Side-chain choices in a minibinder for a Streptomyces sensory transduction regulator

The target is a sensory transduction regulator from Streptomyces.

Target sequence: MFDATGEALCRAAAIRLGGALRVLAARAGLSERYETVAAGVGHLAACLDGGELDVEVLGSAFAANWNLSEMYPAELPGREFFRVGLKIVFVVLVLTRPDQQVAPAQGLEFALNAADAWPSEVRIDSFTRLADFELACQVEAEDRLITAGLSALRELAEAQADQYRRAAASLVG

Starting minibinder sequence: MSREELIRELVRYLRDEYRQFMRDIAEGQGKSEEEIEAIQDRFDDEVDEYNKFGPEYYTDEDLEEELRRYR

Computed backbone of the complex, before any changes:
């Protein structure tokens, strides 16, 4: 049986990193493929409240995520964030299998590693390092899940995604 | 081991694992064998389409790292 709390927190991380991943994908000309991946993550998030899994949506997202992390051009800033951030999306897609051995903590570690690889300082509240912001996001996400449930966690993840989006929008200038 | 061999092995391992995952869920949902095979065929087609850009975008280090996870 999967750890439902850890799985939810990984899905929230994929949603919030998705704010930056979407901007970077668009800059690299990869939007259509990335949106297929993002649709799969969104489907998993929606199904936390009891919806049936749509294996075709998940299969398409898995296939689209296949080598996407490596298609980001090396000359564009943010490549390592893109590469490592998509590993957490892959972990979320794999966690839907009942017999997988991938731990949710690995996905959260990928989110921290991706944020640590951000190539510049950020301006998010009092944070100047994206990794410090991501760690704070993980603490807040766990508290929100415990105190207010899955819908509140999803709303928080979407708000955090907007902050990631703004950081990515400013990266190239 | 050559780059092409590494990509082929990675594609094989991940495709087979996810095809079984899709079958397990679809069987639990009561889908017929014909429906399951169609789902798996569409998945195989999508993997092939996306992977046609794969070889030139992988680094050998990244491929070996991912493959170790599945060997």
């Amino acid at each position: 049986m999967f750890d439902a709390t850890g799985e939810a927190l990984c899905r929230a991380a994929a949603i919030r990193l998705g704010g930056a991943l979407r901007v970077l994908a668009a800059r690299a000309g990869l939007s259509e493929r990335y949106e297929t991946v993002a649709a799969g993550v969104g489907h998993l998030a929606a199904c936390l409240d009891g919806g049936e899994l749509d294996v075709e949506v998940l299969g398409s997202a898995f296939a689209a995520n296949w080598n996407l992390s490596e298609m980001y051009p090396a000359e564009l800033p943010g490549r390592e964030f893109f590469r490592v951030g998509l590993k957490i999306v892959f972990v979320v897609l794999v966690l839907t299998r009942p017999d997988q051995q991938v731990a949710p903590a690995q996905g959260l570690e990928f989110a921290l590693n991706a944020a640590d690889a951000w190539p510049s300082e950020v301006r998010i509240d009092s944070f100047t390092r994206l990794a410090d912001f991501e760690l704070a996001c993980q603490v807040e996400a766990e508290d929100r899940l415990i105190t207010a449930g899955l819908s509140a966690l999803r709303e928080l993840a979407e708000a955090q995604a907007d902050q990631y989006r703004r950081a990515a929008a400013s990266l190239v200038g | 081991m050559s780059r092409e061999e590494l990509i082929r092995e990675l594609v094989r391992y991940l495709r087979d694992e996810y095809r079984q995952f899709m079958r397990d869920i679809a069987e639990g949902q009561g889908k017929s064998e014909e429906e399951i095979e169609a789902i798996q065929d569409r998945f195989d087609d999508e993997v092939d389409e996306y992977n046609k850009f794969g070889p030139e975008y992988y680094t050998d280090e990244d491929l070996e790292e991912e493959l170790r996870r599945y060997r």

All structures and binding outcomes here are computational predictions, and none has been measured.

What happens when the starting binder, our first reference, takes M22H and F53E together, written M22→H/F53→E?

Result: A large predicted loss. In the reference, M22 on binder helix 1 rests against target V55 and G59, while F53 on helix 2 has no lasting contact. The variant cannot be placed reliably on the target, so its contacts cannot tell us which mutation is responsible.

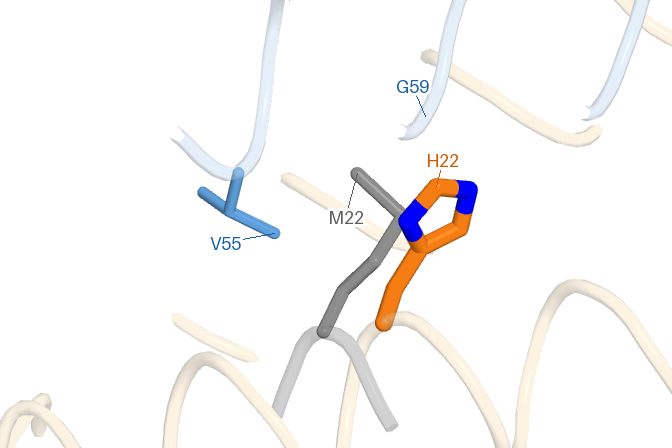
M22→H is shown with the old side chain in gray, the new one in orange, and target V55 and G59 in blue. Dashes in these pictures mark polar contacts in a single prediction; the text follows the consensus of the predictions, so the two can differ.

How does the binder fare with two tyrosines replaced, Y18→F/Y50→I?

Result: It ranks lower. Binder Y18 lies against target G59 and F62, and binder Y50 covers target R33, A63 and A64. The variant gives up a hydroxyl at one site and a whole phenol ring at the other. Either could matter, but its modelled placement is too uncertain to say.

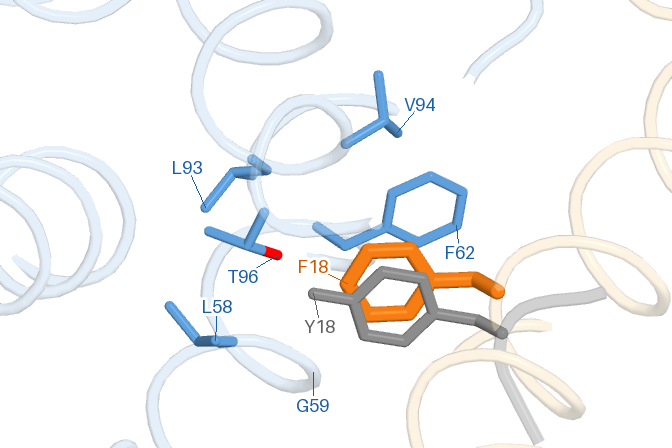
Y18→F is shown among target L58, G59, F62, L93, V94 and T96.

What does a charge on helix 1, L14→K, do?

Result: The ranking is about level, and the reference stays. Lysine leans on target W66 as leucine does, plausibly because its long hydrocarbon stem can also lie along an indole ring. Added contacts elsewhere, including a hydrogen bond from binder Y58 to target N67, bring no clear advantage.

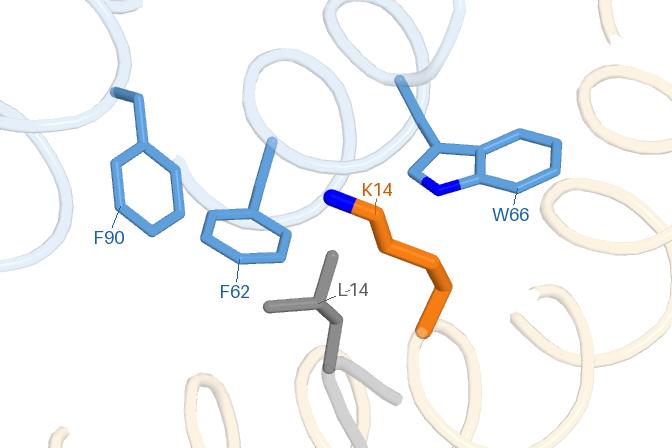
L14→K appears beside target F62, W66 and F90.

And what of F53→E alone?

Result: This variant outperforms the start in silico and becomes the reference. Neither side chain holds a steady target contact, so direct contacts do not explain the gain. Elsewhere, binder Y18 and Q29 reach target L58 and E52 respectively, while binder F43 leaves target A63. The comparison points to M22→H as the likely liability in the first variant, perhaps because histidine is too polar for target V55.

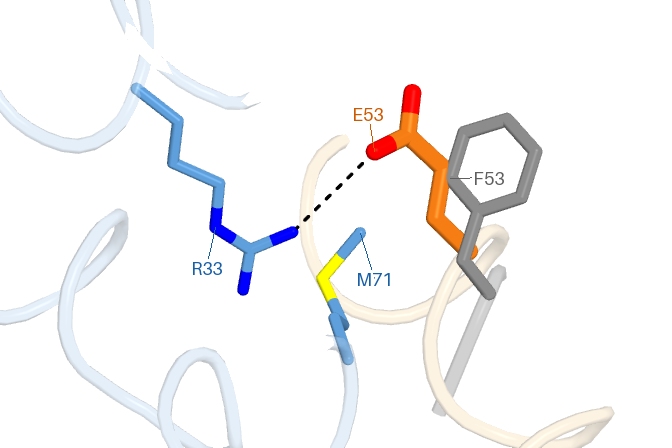
F53→E is drawn with target R33 and M71.

With E53 in place, where does L14→K/Y18→T rank?

Result: Higher, and both mutations are carried forward. Binder Y18 touches target L58, F62 and L93 and hydrogen-bonds to the L93 backbone, whereas threonine keeps only F62. Binder K14 stays on target W66. The binder shifts, bringing its F21 against target L58 and G59. Since L14→K was neutral earlier, the smaller residue at 18 probably allows the helix to settle differently.

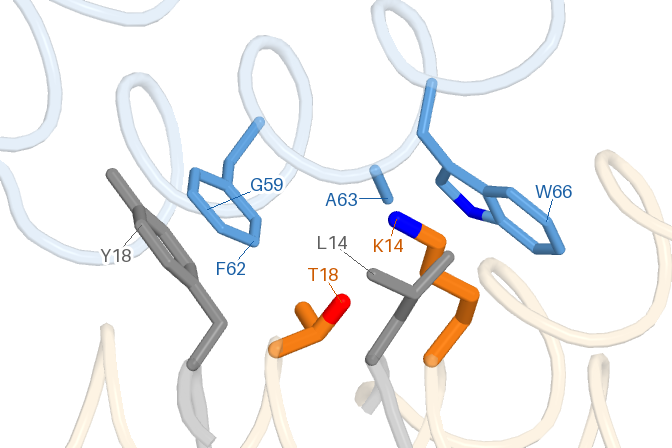
Y18→T and L14→K are shown with target G59, F62, A63 and W66, the old binder superimposed on the new pose.

What if helix 1 gains a ring and helix 2 loses one, with I25→Y/F43→L?

Result: The pair underperforms by a wide margin in silico. Binder I25 sits among target L53, V55 and L58. Tyrosine leaves L58 and reaches target T96 and R97, hydrogen-bonding to T96. At binder position 43, leucine keeps target G59 and S60 but loses E56. The two effects cannot be separated, but new hydrogen bonds clearly do not guarantee a higher rank.

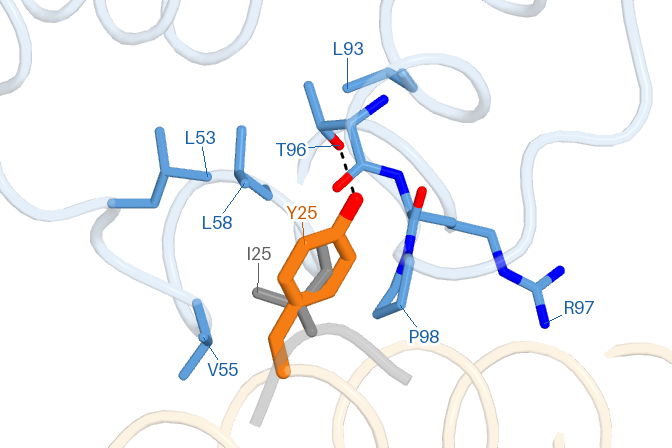
I25→Y is shown amid target L53, V55, L58, L93, T96, R97 and P98.

How does helix 2 respond to F43→H/E46→Y?

Result: There is little predicted change, and neither mutation is kept. Binder H43 stays against target E56, loses target G59 and hydrogen-bonds to target S60. Binder E46 makes such a bond in the reference, but its tyrosine replacement only grazes that serine. One polar contact may simply stand in for the other.

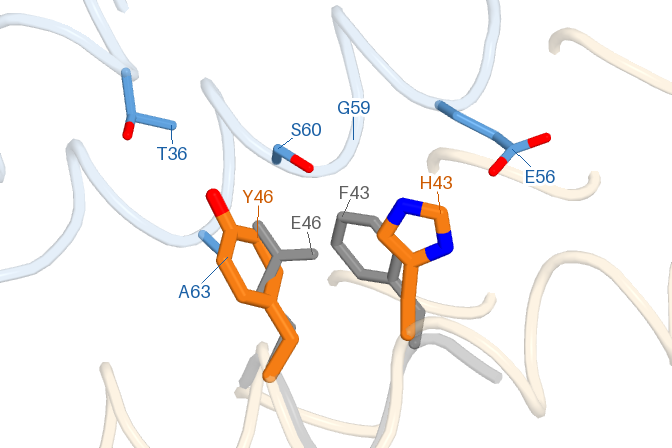
F43→H and E46→Y appear with target T36, E56, G59, S60 and A63.

What would you expect from K14→M/G54→A?

Result: A predicted loss. Methionine at binder position 14 keeps target W66 and adds F90. On helix 2, binder G54 skims target N67 and M71, while alanine skims only N67. Binder F21 also loses target G59. The extra hydrophobic contact does not carry the pair, though this variant alone cannot assign the blame.

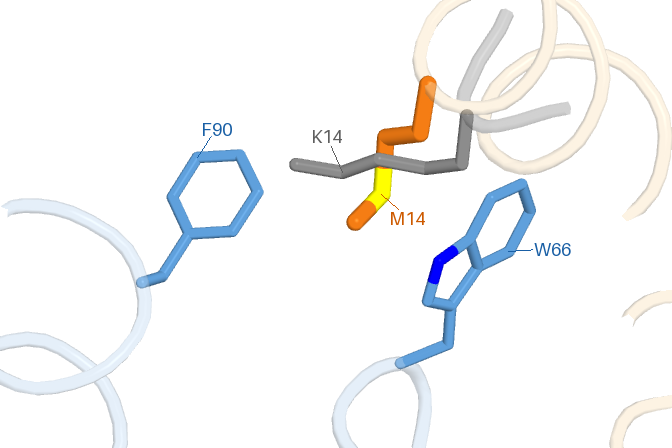
K14→M is drawn near target W66 and F90, with the old binder overlaid on the new pose.

What does a polar side chain of similar size do in I25→N?

Result: The variant ranks lower. Isoleucine contacts target L53, V55 and L58, but asparagine retains only V55. An amide is probably a poor partner for this hydrophobic patch, and a new salt bridge from binder E17 to target R97 does not make up the difference.

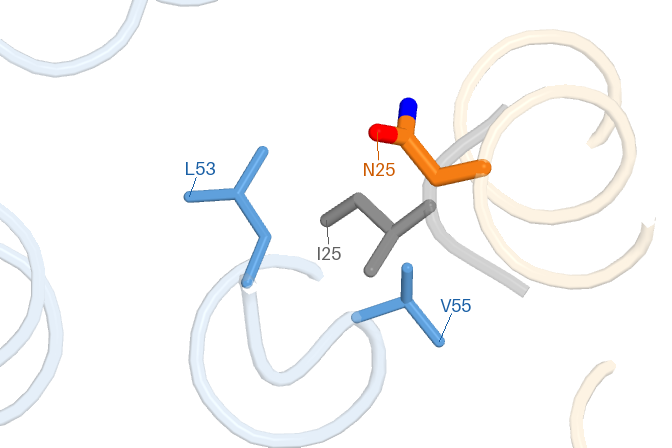
I25→N is shown by target L53 and V55, with the old binder fitted onto the new pose.

How does an aromatic ring fare at position 18, with T18→F?

Result: The predicted loss is large. Phenylalanine keeps threonine's contact with target F62 and adds target G59, but binder F21 loses G59 and binder E17 loses F62. The ring may crowd its neighbors off this surface, which would also fit the earlier gain when tyrosine gave way to threonine.

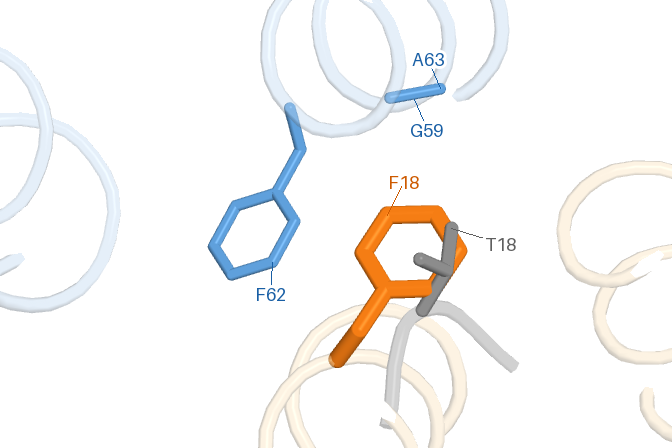
T18→F appears with target G59, F62 and A63.

What follows from trading an acid for an aromatic on helix 1, D24→Y?

Result: It ranks far below the reference. Binder D24 forms a salt bridge with target R97. Tyrosine lies against target T96, R97 and P98 and hydrogen-bonds to the T96 backbone, but it cannot pair charges with the arginine. That pairing appears to be worth more than the broader contact.

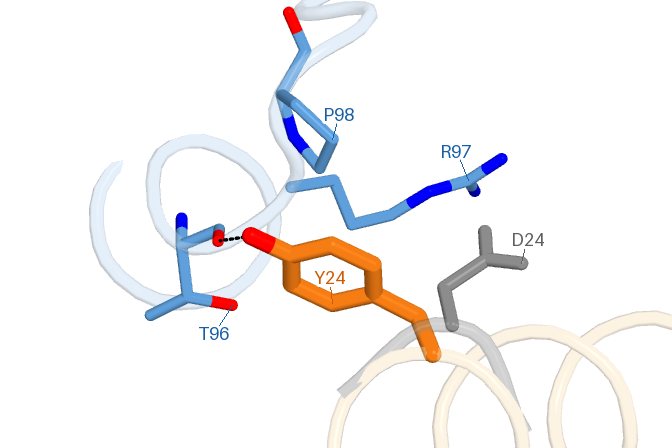
D24→Y is drawn alongside target T96, R97 and P98.

What does G54→A do on its own?

Result: It underperforms in silico. Alanine again brushes target N67 but not M71, while binder E53 loses target M71 and binder N51 trades target W66 for a hydrogen bond to N67. Even a methyl group may disturb the fit here, or the backbone may need glycine's freedom. This mutation could account for the loss with K14→M/G54→A.

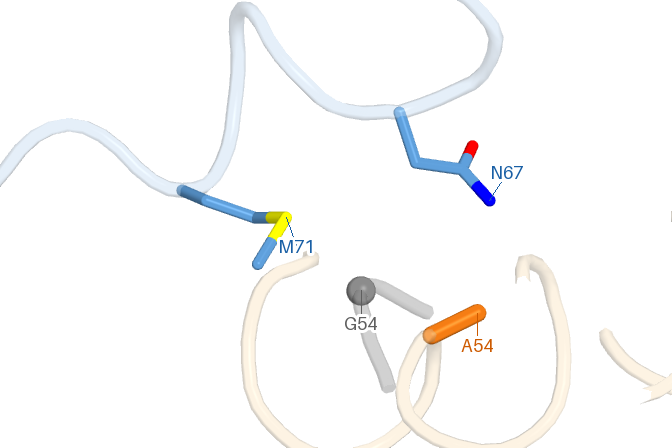
G54→A is shown next to target N67 and M71.

Where does a smaller hydrophobe on helix 1, F21→V, leave the design?

Result: Lower in the ranking. Binder F21 spans target L58, G59, F62, L93 and R97, whereas valine reaches only R97. Being nonpolar seems insufficient here without the ring's reach across the patch.

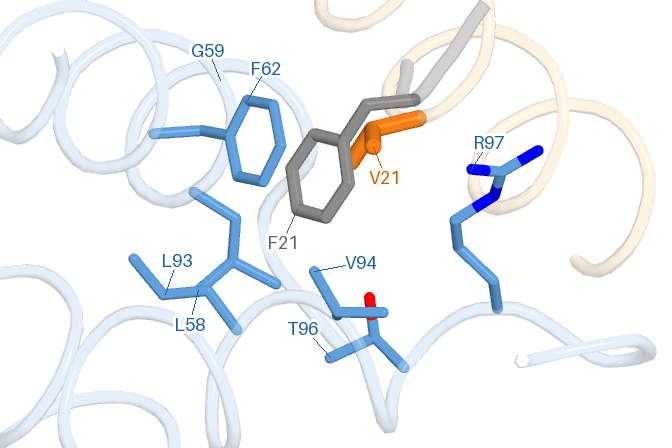
F21→V appears among target L58, G59, F62, L93, V94, T96 and R97.

And if a phenylalanine on helix 2 is replaced, with F43→M?

Result: A predicted gain, making this the new reference. Methionine keeps target E56 and S60 and gives up G59. Elsewhere, binder K31 forms a salt bridge with target E52, binder Y50 reaches target T36, and binder E66 meets target W66. A slimmer, flexible chain may let the surrounding surfaces fit together better.

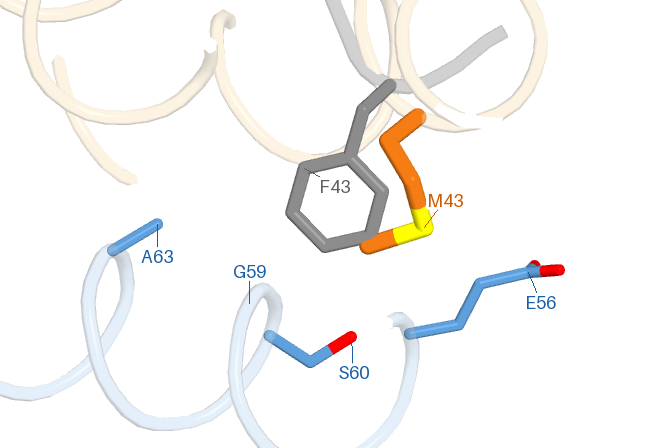
F43→M is drawn with target E56, G59, S60 and A63.

Does the length of the acid matter in D24→E?

Result: The variant ranks about the same, so D24 stays. Both acids rest against target R97 and form a salt bridge with it. Set beside the tyrosine variant, this suggests that charge counts for more than exact length.

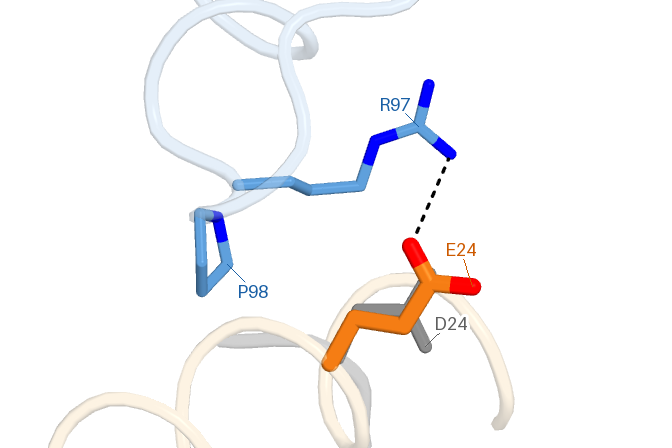
D24→E is shown beside target R97 and P98.

What happens at the far end of helix 2 with P55→L/Y57→E?

Result: The pair outperforms the reference in silico and replaces it. Leucine touches target W66, as proline does, and glutamate keeps target M71 while losing tyrosine's contact with target E70. Binder Y58 moves onto target W66 as binder L10 and N51 leave it. Replacing proline restores a backbone amide hydrogen and may ease the helix, but neither mutation is tested alone.

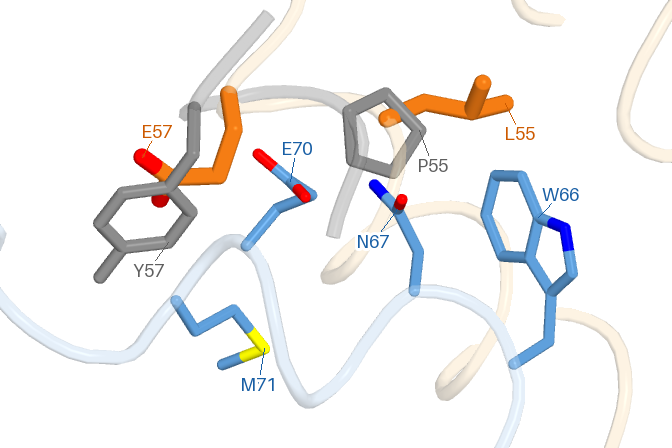
P55→L and Y57→E appear with target W66, N67, E70 and M71.

How does one positive residue compare with another in R42→K?

Result: It is roughly a tie in silico, and R42 is retained. On helix 2, lysine preserves the salt bridge to target E56 and also lies against that residue. Either base seems able to supply the charge.

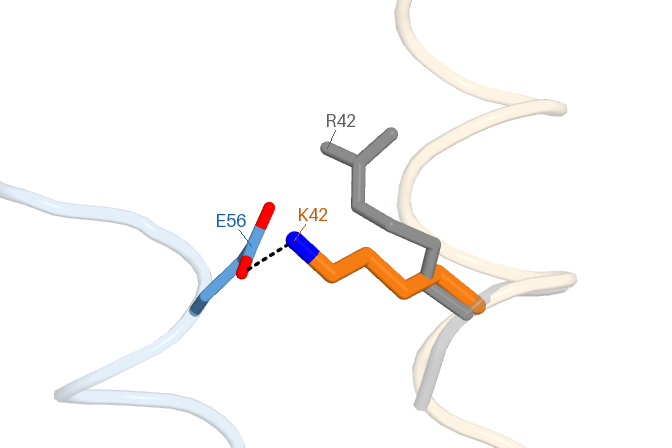
R42→K is drawn with target E56.

What comes of removing a charge with E57→Q?

Result: The ranking hardly moves, and E57 stays. Glutamine keeps target M71 and adds target E70. One might expect a neutral amide to suit that acidic neighbor better, but the predictions show no clear preference.

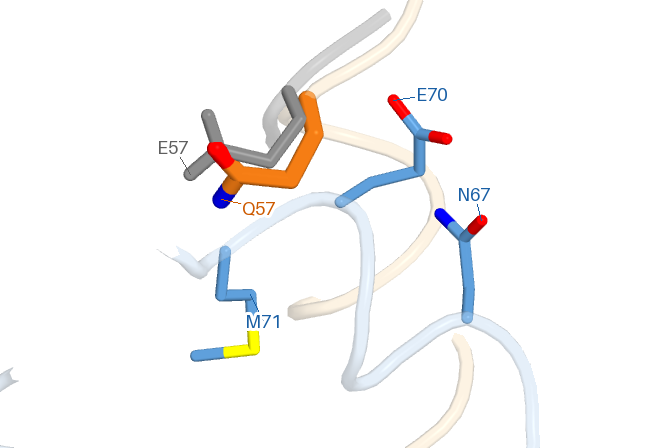
E57→Q is shown near target N67, E70 and M71.

The best design overall carries L14→K/Y18→T/F43→M/F53→E/P55→L/Y57→E. It ranks far above the start, and its interface is predicted with confidence.

Final sequence: MSREELIRELVRYKRDETRQFMRDIAEGQGKSEEEIEAIQDRMDDEVDEYNKEGLEEYTDEDLEEELRRYR

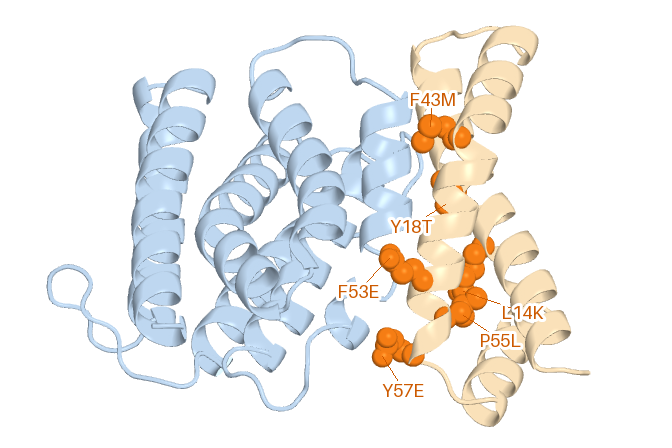
The whole final complex is shown with the target in pale blue, the binder in pale orange, and side chains that differ from the start as orange spheres.

So what does this target want from a binder? On helix 1, the predictions favor a hydrophobic center: a broad ring at F21 for target L58, F62 and L93, an aliphatic I25 for target V55 and L58, and probably M22 for target V55 and G59. Beside these they favor a small residue, threonine, at binder position 18. Position 14 accepts leucine or lysine against target W66.

Around that center, the models favor complementary charges: either acid at binder position 24 for target R97, and either lysine or arginine at 42 for target E56. In the final model, binder K31 also pairs with target E52, and binder E53 with target R33. Along helix 2, the preferred arrangement has flexible methionine at 43, Y50 over target R33, T36, A63 and A64, and glycine at 54, whose backbone hydrogen-bonds to target N67. Binder L55 and E57 are favored as a pair, with glutamine serving about as well at 57.

The predictions argue against an aromatic ring at binder position 18, a short side chain at 21, a polar one at 25 or probably 22, trading the acid at 24 for a ring, and even a methyl group at 54. They favor keeping the hydrophobic fit and the charge pairs intact over adding contacts at their expense.